Q: A phenylalanine sits on a helix of the target, an ArsR/SmtB family transcription factor from Alphaproteobacteria, with a nanobody gathered around its ring. How does the binder meet it?

Target: MLNEAEILTVLTALSQETRLRIVRTLVSAFPEGIPAGRLARSVGRSPPTLTFHLRVLEQAGLVQSRREAQSIIYTAMPERLTSLGTGLMEGCCGGRPEFCSPGEPERDIHTVASVRCGTEAGS

Starting nanobody: QVQLVESGGGLVQAGGSLTLSCVASGRISSDYIFGWFRQAPGKEREFVAAILLSGGDTNYADSVKGRFTISRDDAKNTVYLQMNSLKPEETAVYYCAAIDEDSEGTHWDDWEYWGQGTQVTVSS

Co-folded model of the target and the binder:
């Protein structure tokens, strides 16, 4: 679970056009990743500019790198993005978690599994 | 064209502090990234820190995190590098560099503009 400072770090890293493009590109190539040179061409940035943004993303835990022979391969860290989403939704949407559940928008949850939203239901 | 002039170098004792300045002149947009690099004698030039003018995002080489701070003064077209807790191995010529985010470089150190450098000497 990300704390507030970590959430702010991740949000700041994503709040830039080039960095958003990098993250989306690397997520689509997960888990294999993309060599730095191909990534630069894919997002339309020079290698120095790409490197600047990749460092910001690495510091936020959103990407990682590995060396393969003479190439540097960048991969996304999707668990970091999942943790961001979980952290933002902590607090259960005012006690109505069905409104915050992605992919299940239906209102027919009549057999309610009591979802704990950070407090015990008083009886 | 952009011209970069570094200043503030000098001799300092280990553990000391120094502030470098990089004054930029010419056409500068908010899409420029400014960086500091350094090169010790007989070694390759290495990255130190960078700042994106739009939004102020920064990053640092691992060896200087927590000790060096890059900042800017837009009114003076100046980028600063505050260096604290200096170590003798940080003796080098320090260079300011700039690149437009849209630049057509082909190499990781292929920045568009470079200053002439300023010497920093850290005595033990």
């Amino acid at each position: 679970m990300l704390n507030e400072a970590e959430i702010l770090t991740v949000l700041t890293a994503l709040s830039q056009e080039t960095r958003l493009r990098i993250v989306r590109t690397l997520v689509s190539a997960f888990p294999e990743g993309i060599p730095a040179g191909r990534l630069a061409r894919s997002v339309g940035r020079s290698p120095p500019t790409l490197t600047f943004h990749l460092r910001v993303l690495e510091q936020a835990g959103l990407v990682q790198s590995r060396r393969e022979a003479q190439s540097i391969i960048y991969t996304a860290m999707p668990e970091r993005l999942t943790s961001l989403g979980t952290g933002l939704m902590e607090g259960c949407c005012g006690g109505r978690p069905e409104f915050c559940s992605p992919g299940e928008p239906e209102r027919d949850i009549h057999t309610v599994a009591s979802v704990r939203c950070g407090t015990e239901a008083g009886s | 064209q952009v011209q970069l002039v570094e200043s503030g170098g000098g001799l300092v004792q280990a553990g000391g502090s120094l502030t470098l300045s990089c004054v930029a002149s010419g056409r500068i947009s908010s899409d420029y990234i400014f960086g500091w690099f350094r090169q010790a004698p007989g070694k390759e030039r290495e990255f130190v820190a960078a700042i994106l003018l739009s939004g102020g995002d920064t990053n640092y080489a691992d060896s200087v995190k927590g000790r060096f701070t890059i900042s800017r003064d837009d009114a003076k077209n100046t980028v600063y590098l505050q260096m604290n807790s200096l170590k003798p191995e940080e003796t080098a010529v320090y260079y300011c560099a700039a690149i437009d985010e849209d630049s057509e470089g082909t190499h990781w150190d292929d920045w568009e503009y470079w200053g002439q450098g300023t010497q920093v000497t850290v005595s033990s």

A: That is the target's F52, contacted by the binder's I33, A50, L52, D57 and N59, numbering sequentially along each chain. The binder's CDR3 loop reaches the target's R45, P48 and T49 nearby. All structures and outcomes here are computed, and none comes from an assay.

Q: The first mutant combines L52I and E101F. The binder's L52 rests against target Q16 and F52, while its E101 hydrogen-bonds to T18, T49 and H53 and forms a salt bridge with R45. Does the pair improve binding?

A: No, predicted binding is far worse, and no reliable pose emerges. Phenylalanine cannot replace the glutamate's charge or side-chain hydrogen bonds, but either edit could be responsible.

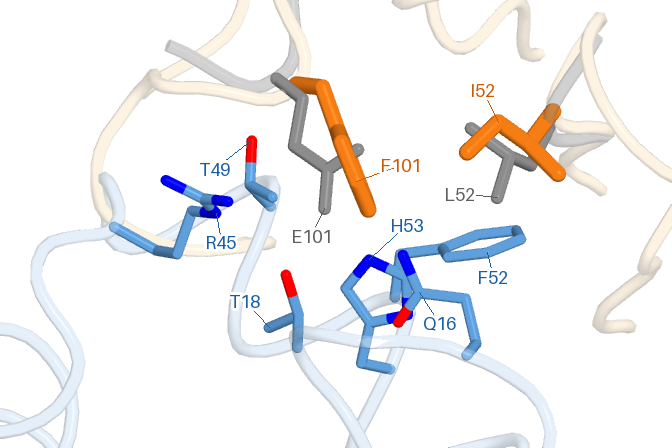
E101F and L52I overlaid on the earlier pose near target Q16, T18, R45, T49, F52 and H53, with old side chains gray, new ones orange and target residues blue. Throughout, dashed lines are the polar contacts of just the one model drawn; only those that persist from model to model count as bonds in the text.

Q: Summarise the consequence of L52T alone, replacing that same leucine against target Q16 and F52.

A: Reduced binding is predicted, with no dependable pose. Threonine is shorter, more polar and branched next to the backbone, so it probably covers the aromatic ring less well.

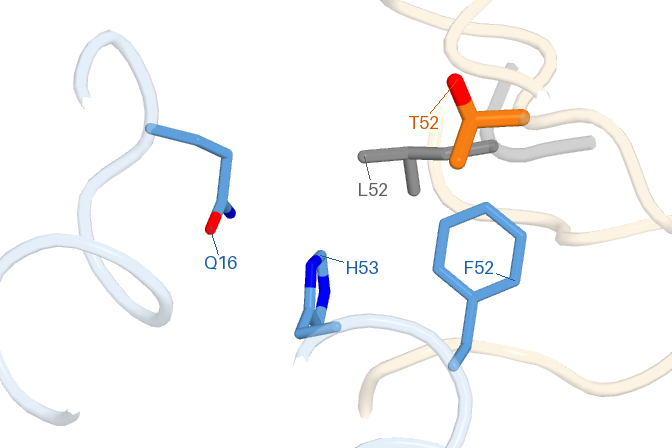
L52T beside target Q16, F52 and H53.

Q: The binder's S103, in CDR3, only grazes target S46. Is S103N bad news?

A: No, the prediction is neutral. N103 makes a backbone hydrogen bond to S46, and binder W108 settles against target P47, without a clear benefit. The starting design remains the current lead.

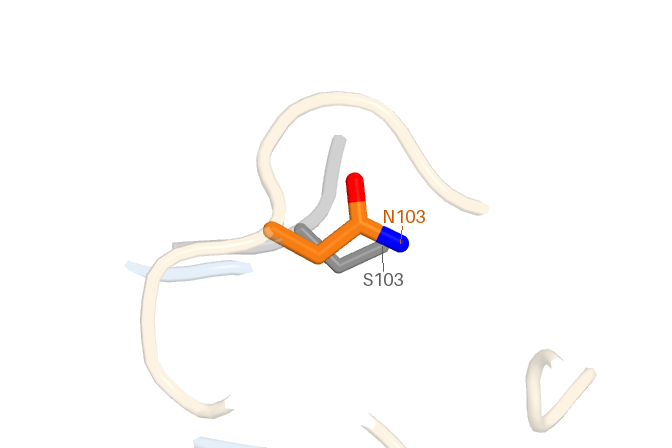
S103N, with no target residue close enough to be drawn.

Q: The binder's A50 touches target F52, and its D102 forms a salt bridge with target R45. Does A50K with D102N strengthen binding?

A: No, computed binding falls sharply, and the pose becomes uncertain. Lysine may crowd the ring, and asparagine gives up the charge that pairs with R45. Their effects cannot be separated.

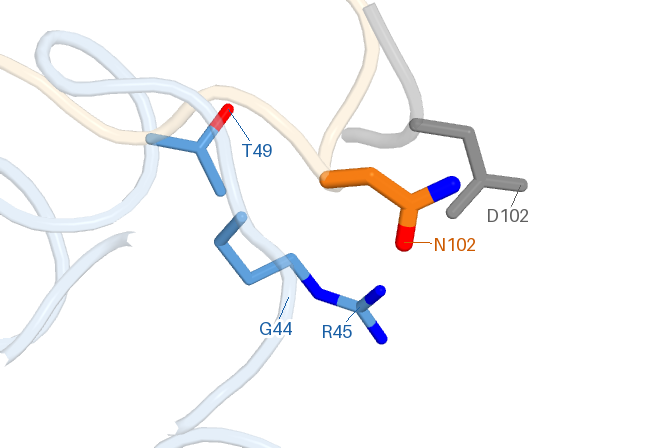
D102N overlaid on the earlier pose near target G44, R45 and T49.

Q: What follows from I99W with S103E? The binder's I99 lies against target P48, and its S103 brushes S46.

A: Weaker predicted binding, without a trustworthy pose. Tryptophan may be too bulky beside the proline, though the added glutamate could also be responsible.

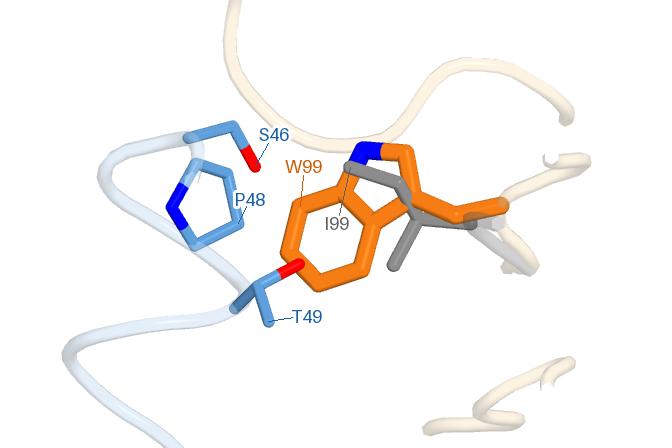
I99W overlaid on the earlier pose near target S46, P48 and T49.

Q: The binder's I33, in CDR1, contacts target T49 and F52. Its D57, in CDR2, touches F52 and pairs with R19. Does I33L with D57R hurt?

A: Yes, modelled binding suffers badly, and no convincing pose remains. An arginine facing R19 plausibly brings repulsion, but the reshaped side chain at 33 may matter as much.

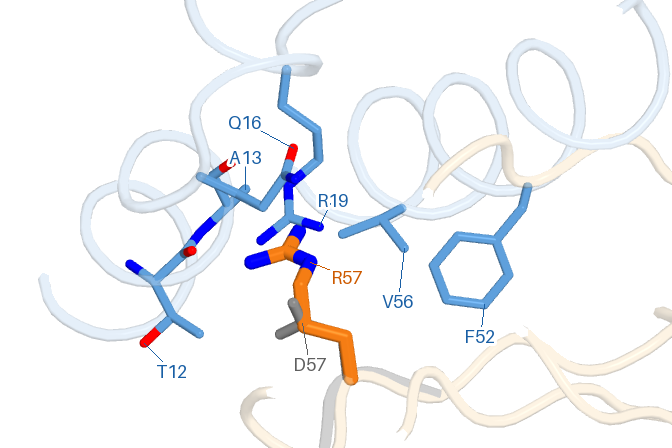
D57R overlaid on the earlier pose near target Q16, R19, F52 and V56.

Q: The binder's N59, in CDR2, hydrogen-bonds to the backbone of target F52 and leans on F52 and R55. Does N59S make it bind better?

A: Yes, predicted binding goes up greatly. Serine keeps both packing contacts but loses the hydrogen bond, and binder I99 now reaches target T49. A shorter side chain probably lets the binder sit more comfortably against the helix. This mutant becomes the current lead.

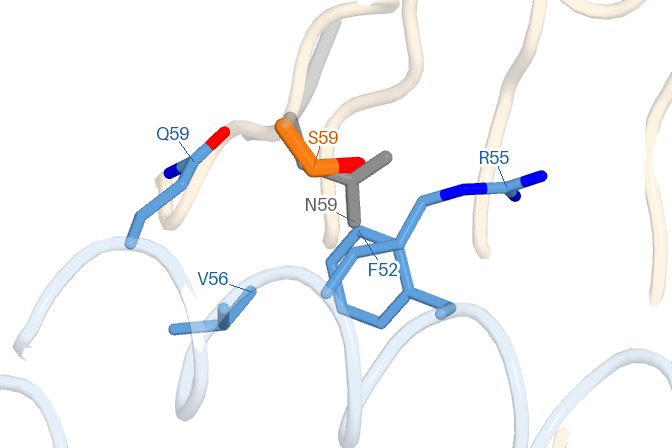
N59S beside target F52, R55, V56 and Q59.

Q: Sum up the effect of D110Y, where the binder's aspartate makes only glancing contact with target P48.

A: Binding is expected to weaken. Tyrosine also just skims P48. Binder W108 gains contacts with target A36 and P47, while I99 loses T49. The loop seems to shift, but these contacts do not clearly explain the decline.

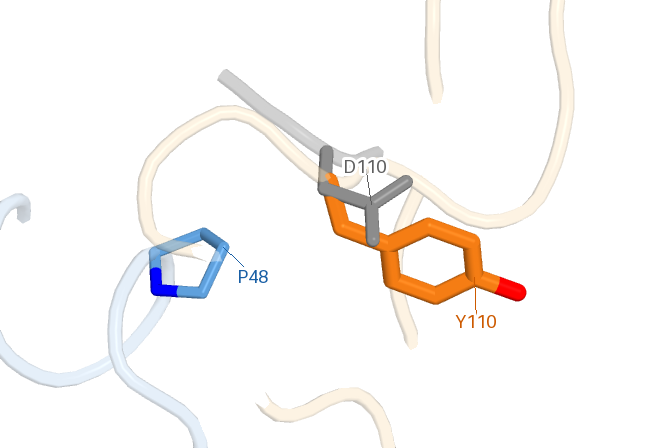
D110Y beside target P48.

Q: In the current lead, D57 lies against target R19 in a salt bridge, and G105 lightly touches target S46, P47 and P48. Is D57S with G105D a setback?

A: No, predicted binding rises. S57 hydrogen-bonds to R19 and rests on F52, D105 has no stable target contact, and binder I99 loses T49. The salt bridge appears dispensable, although neither edit can be credited alone. Both join N59S in the current lead.

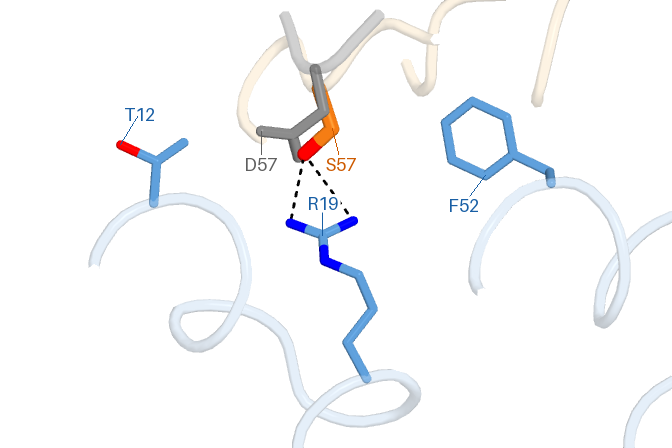
D57S beside target T12, R19 and F52.

Q: The binder's D100 scarcely reaches target T49. Does D100H improve binding?

A: No, it is predicted to bind far worse. Histidine makes no lasting target contact, and the neighbouring E101 loses its hydrogen bond to target T18 and both its packing and salt bridge with R45. The aspartate likely supports the loop shape that positions E101.

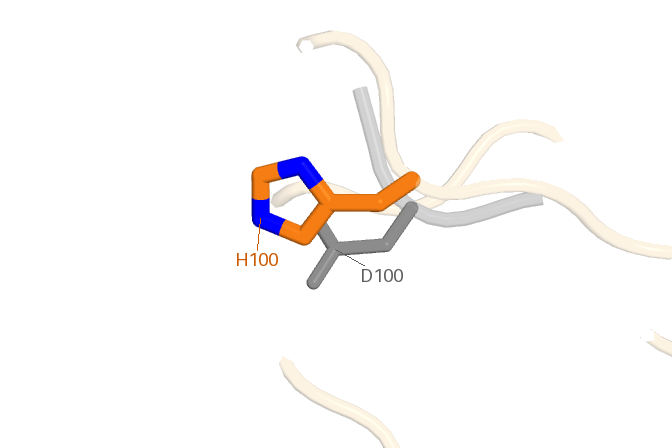
D100H, with the old binder overlaid on the new pose and no target residue close enough to be drawn.

Q: What is the consequence of S103N in the current lead, where the serine has no consistent target contact?

A: Enhanced binding is predicted. N103 nestles against target S46, and their backbones hydrogen-bond. Binder E101 trades packing on target R45 for a backbone hydrogen bond, E104 forms a salt bridge with R45, and T106 meets R41. The edit was neutral earlier, so its value seems to depend on the intervening changes. The current lead now includes it.

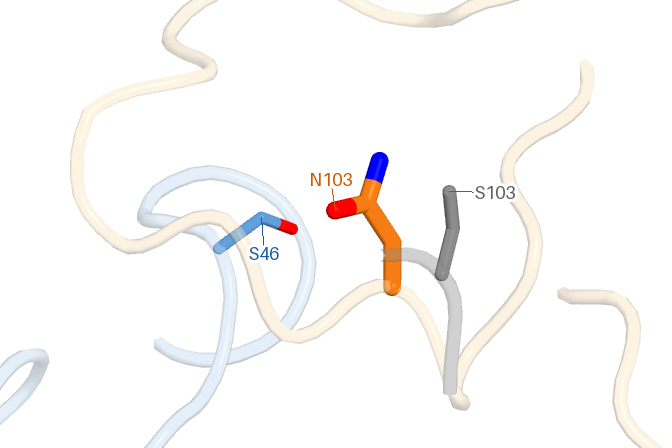
S103N beside target S46.

Q: Is I33L on its own bad news, given that the isoleucine sits against target T49 and F52?

A: Yes, computed binding suffers greatly. Leucine touches the same two residues, but binder N103 no longer packs against target S46. Moving the side chain's branch point may alter the fit enough to disturb CDR3. This edit could also account for much of the earlier loss alongside D57R.

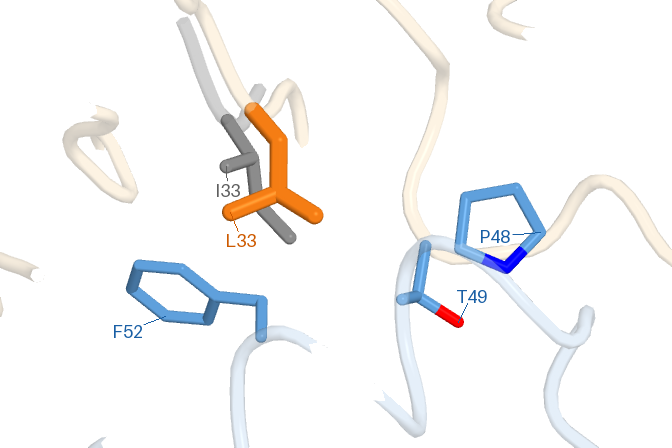
I33L beside target P48, T49 and F52.

Q: The binder's S59 now rests on target R55. Does S59T strengthen binding?

A: No, predicted binding stays about the same. Threonine keeps R55 and adds contact with target F52, so there seems to be room for a methyl group on this short side chain. The current lead keeps serine.

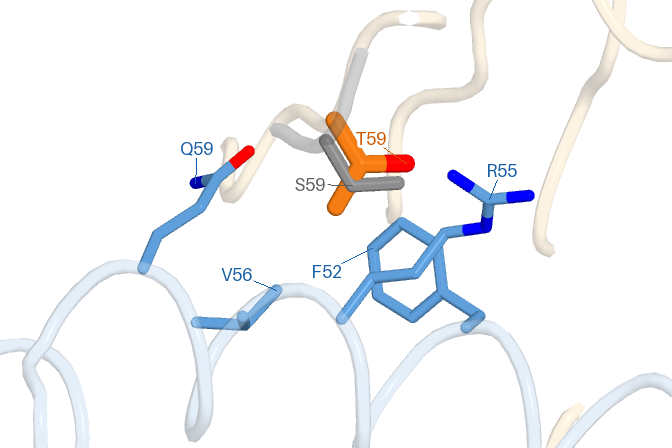
S59T beside target F52, R55, V56 and Q59.

Q: Summarise the effect of L52I alone, with the leucine still contacting target Q16 and F52.

A: Greatly reduced binding is predicted, with no credible pose. Isoleucine is as hydrophobic as leucine but, like threonine, branches next to the backbone, which suggests that shape matters here. It also means the first mutant cannot establish the cost of E101F.

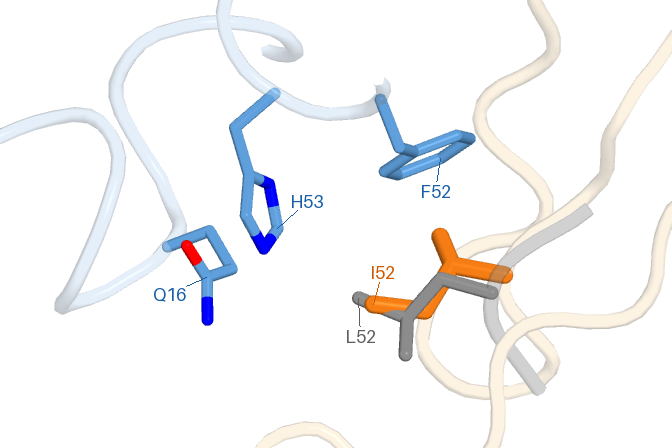
L52I beside target Q16, F52 and H53.

Q: The binder's I51 hardly touches target F52, and its I99 packs against P48. Does I51L with I99P do harm?

A: Yes, modelled binding drops steeply, though both new residues keep those contacts. Binder D31 gains a salt bridge with target R45, and S59 swaps packing on R55 for a hydrogen bond. However, binder Y60 and E101 lose hydrogen bonds to target Q59 and T18, respectively. Proline may distort CDR3, but I51L could contribute.

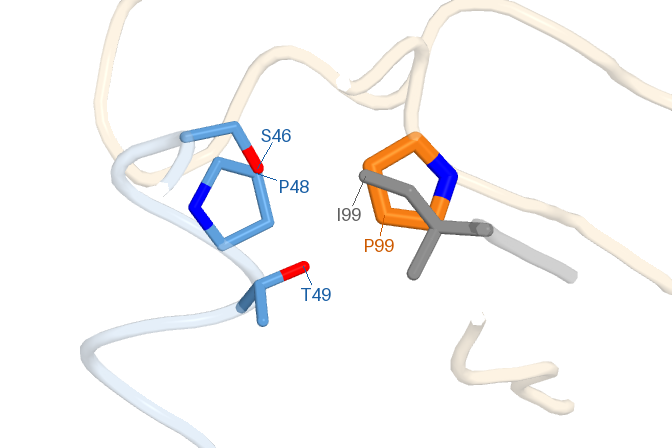
I99P beside target S46, P48 and T49.

Q: In the current lead, D105 just brushes target R45, S46 and P47. Does D105S improve binding?

A: No, predicted binding is much worse, and the pose is no longer reliable. Such faint contacts do not explain that. The aspartate may steady the loop, or its charge may suit this arginine-rich surface.

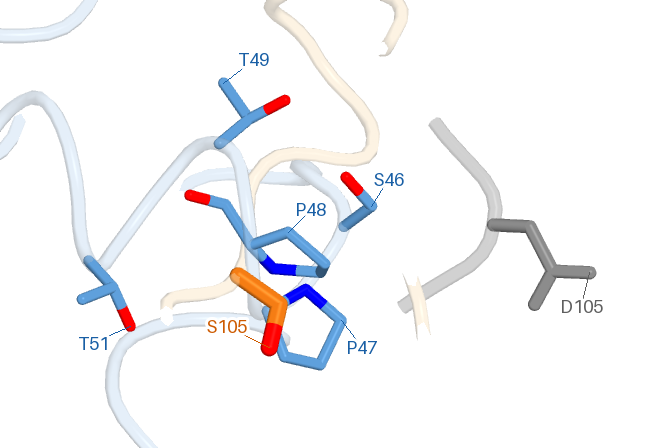
D105S overlaid on the earlier pose near target S46, P47, P48, T49 and T51.

Q: What does T106I do, where the binder's threonine lies against target A40, R41 and G44?

A: Binding is expected to be essentially unaltered. Isoleucine keeps R41 and G44 but loses A40, suggesting that the hydroxyl is not essential and a larger hydrophobic group adds little. Threonine stays.

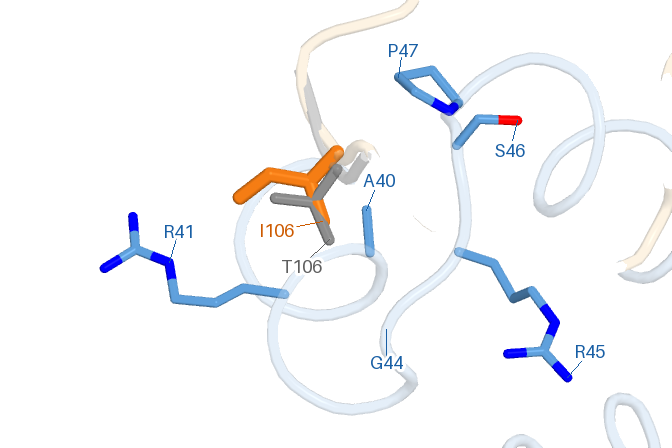
T106I beside target A40, R41, G44, R45, S46 and P47.

Q: The binder's S59 contacts target R55, and its I99 contacts P48. Is S59N with I99V bad news?

A: Yes, predicted binding suffers severely, although both contacts persist. Restoring asparagine plausibly undoes the earlier gain at 59, but the shorter valine may also cover P48 less well.

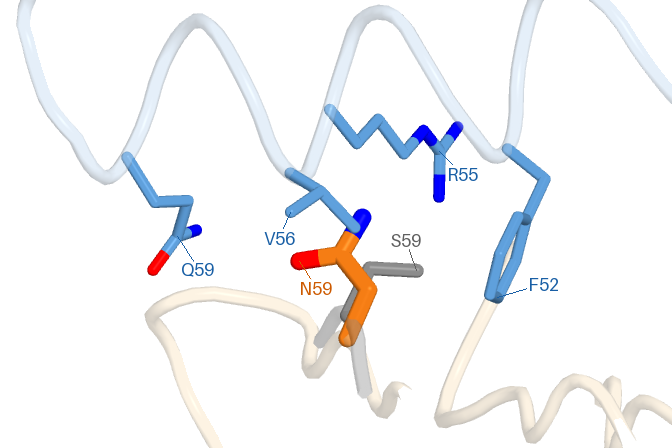
S59N beside target F52, R55, V56 and Q59.

Q: Which design comes out best overall?

A: The one carrying D57S, N59S, S103N and G105D. It is predicted to bind far better than the start, with a confidently modelled interface.

Final nanobody: QVQLVESGGGLVQAGGSLTLSCVASGRISSDYIFGWFRQAPGKEREFVAAILLSGGSTSYADSVKGRFTISRDDAKNTVYLQMNSLKPEETAVYYCAAIDEDNEDTHWDDWEYWGQGTQVTVSS

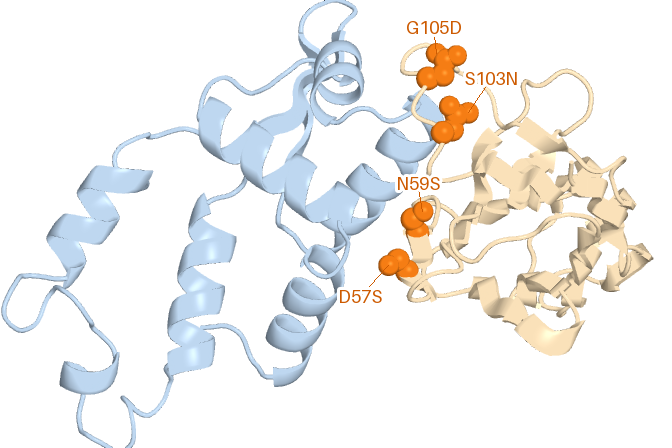
The whole final complex, with the target pale blue, the binder pale orange and side chains that differ from the start as orange spheres.

Q: So what does this target want from a binder?

A: Around target F52, the predictions favor precisely shaped hydrophobic side chains: isoleucine at binder position 33 and leucine at 52, with a small alanine at 50 alongside. They favor short hydroxyl-bearing residues nearby, with serine or threonine at 59 facing target R55. Serine at 57 serves opposite R19, though it appears only together with G105D.

In CDR3, the favored design covers target P48 with I99 and W111. Its E101 hydrogen-bonds to target T18 and H53 and joins E104 in pairing with R45, while N103 lies along target S46. The aspartates at binder 100 and 105 are worth keeping despite their minimal contact.

The predictions argue against exchanging leucine and isoleucine at 33 or 52, threonine at 52, and tyrosine at 110. Positive charges at 50 or 57 and replacements for I99 or E101 also look risky, though that evidence comes only from paired edits.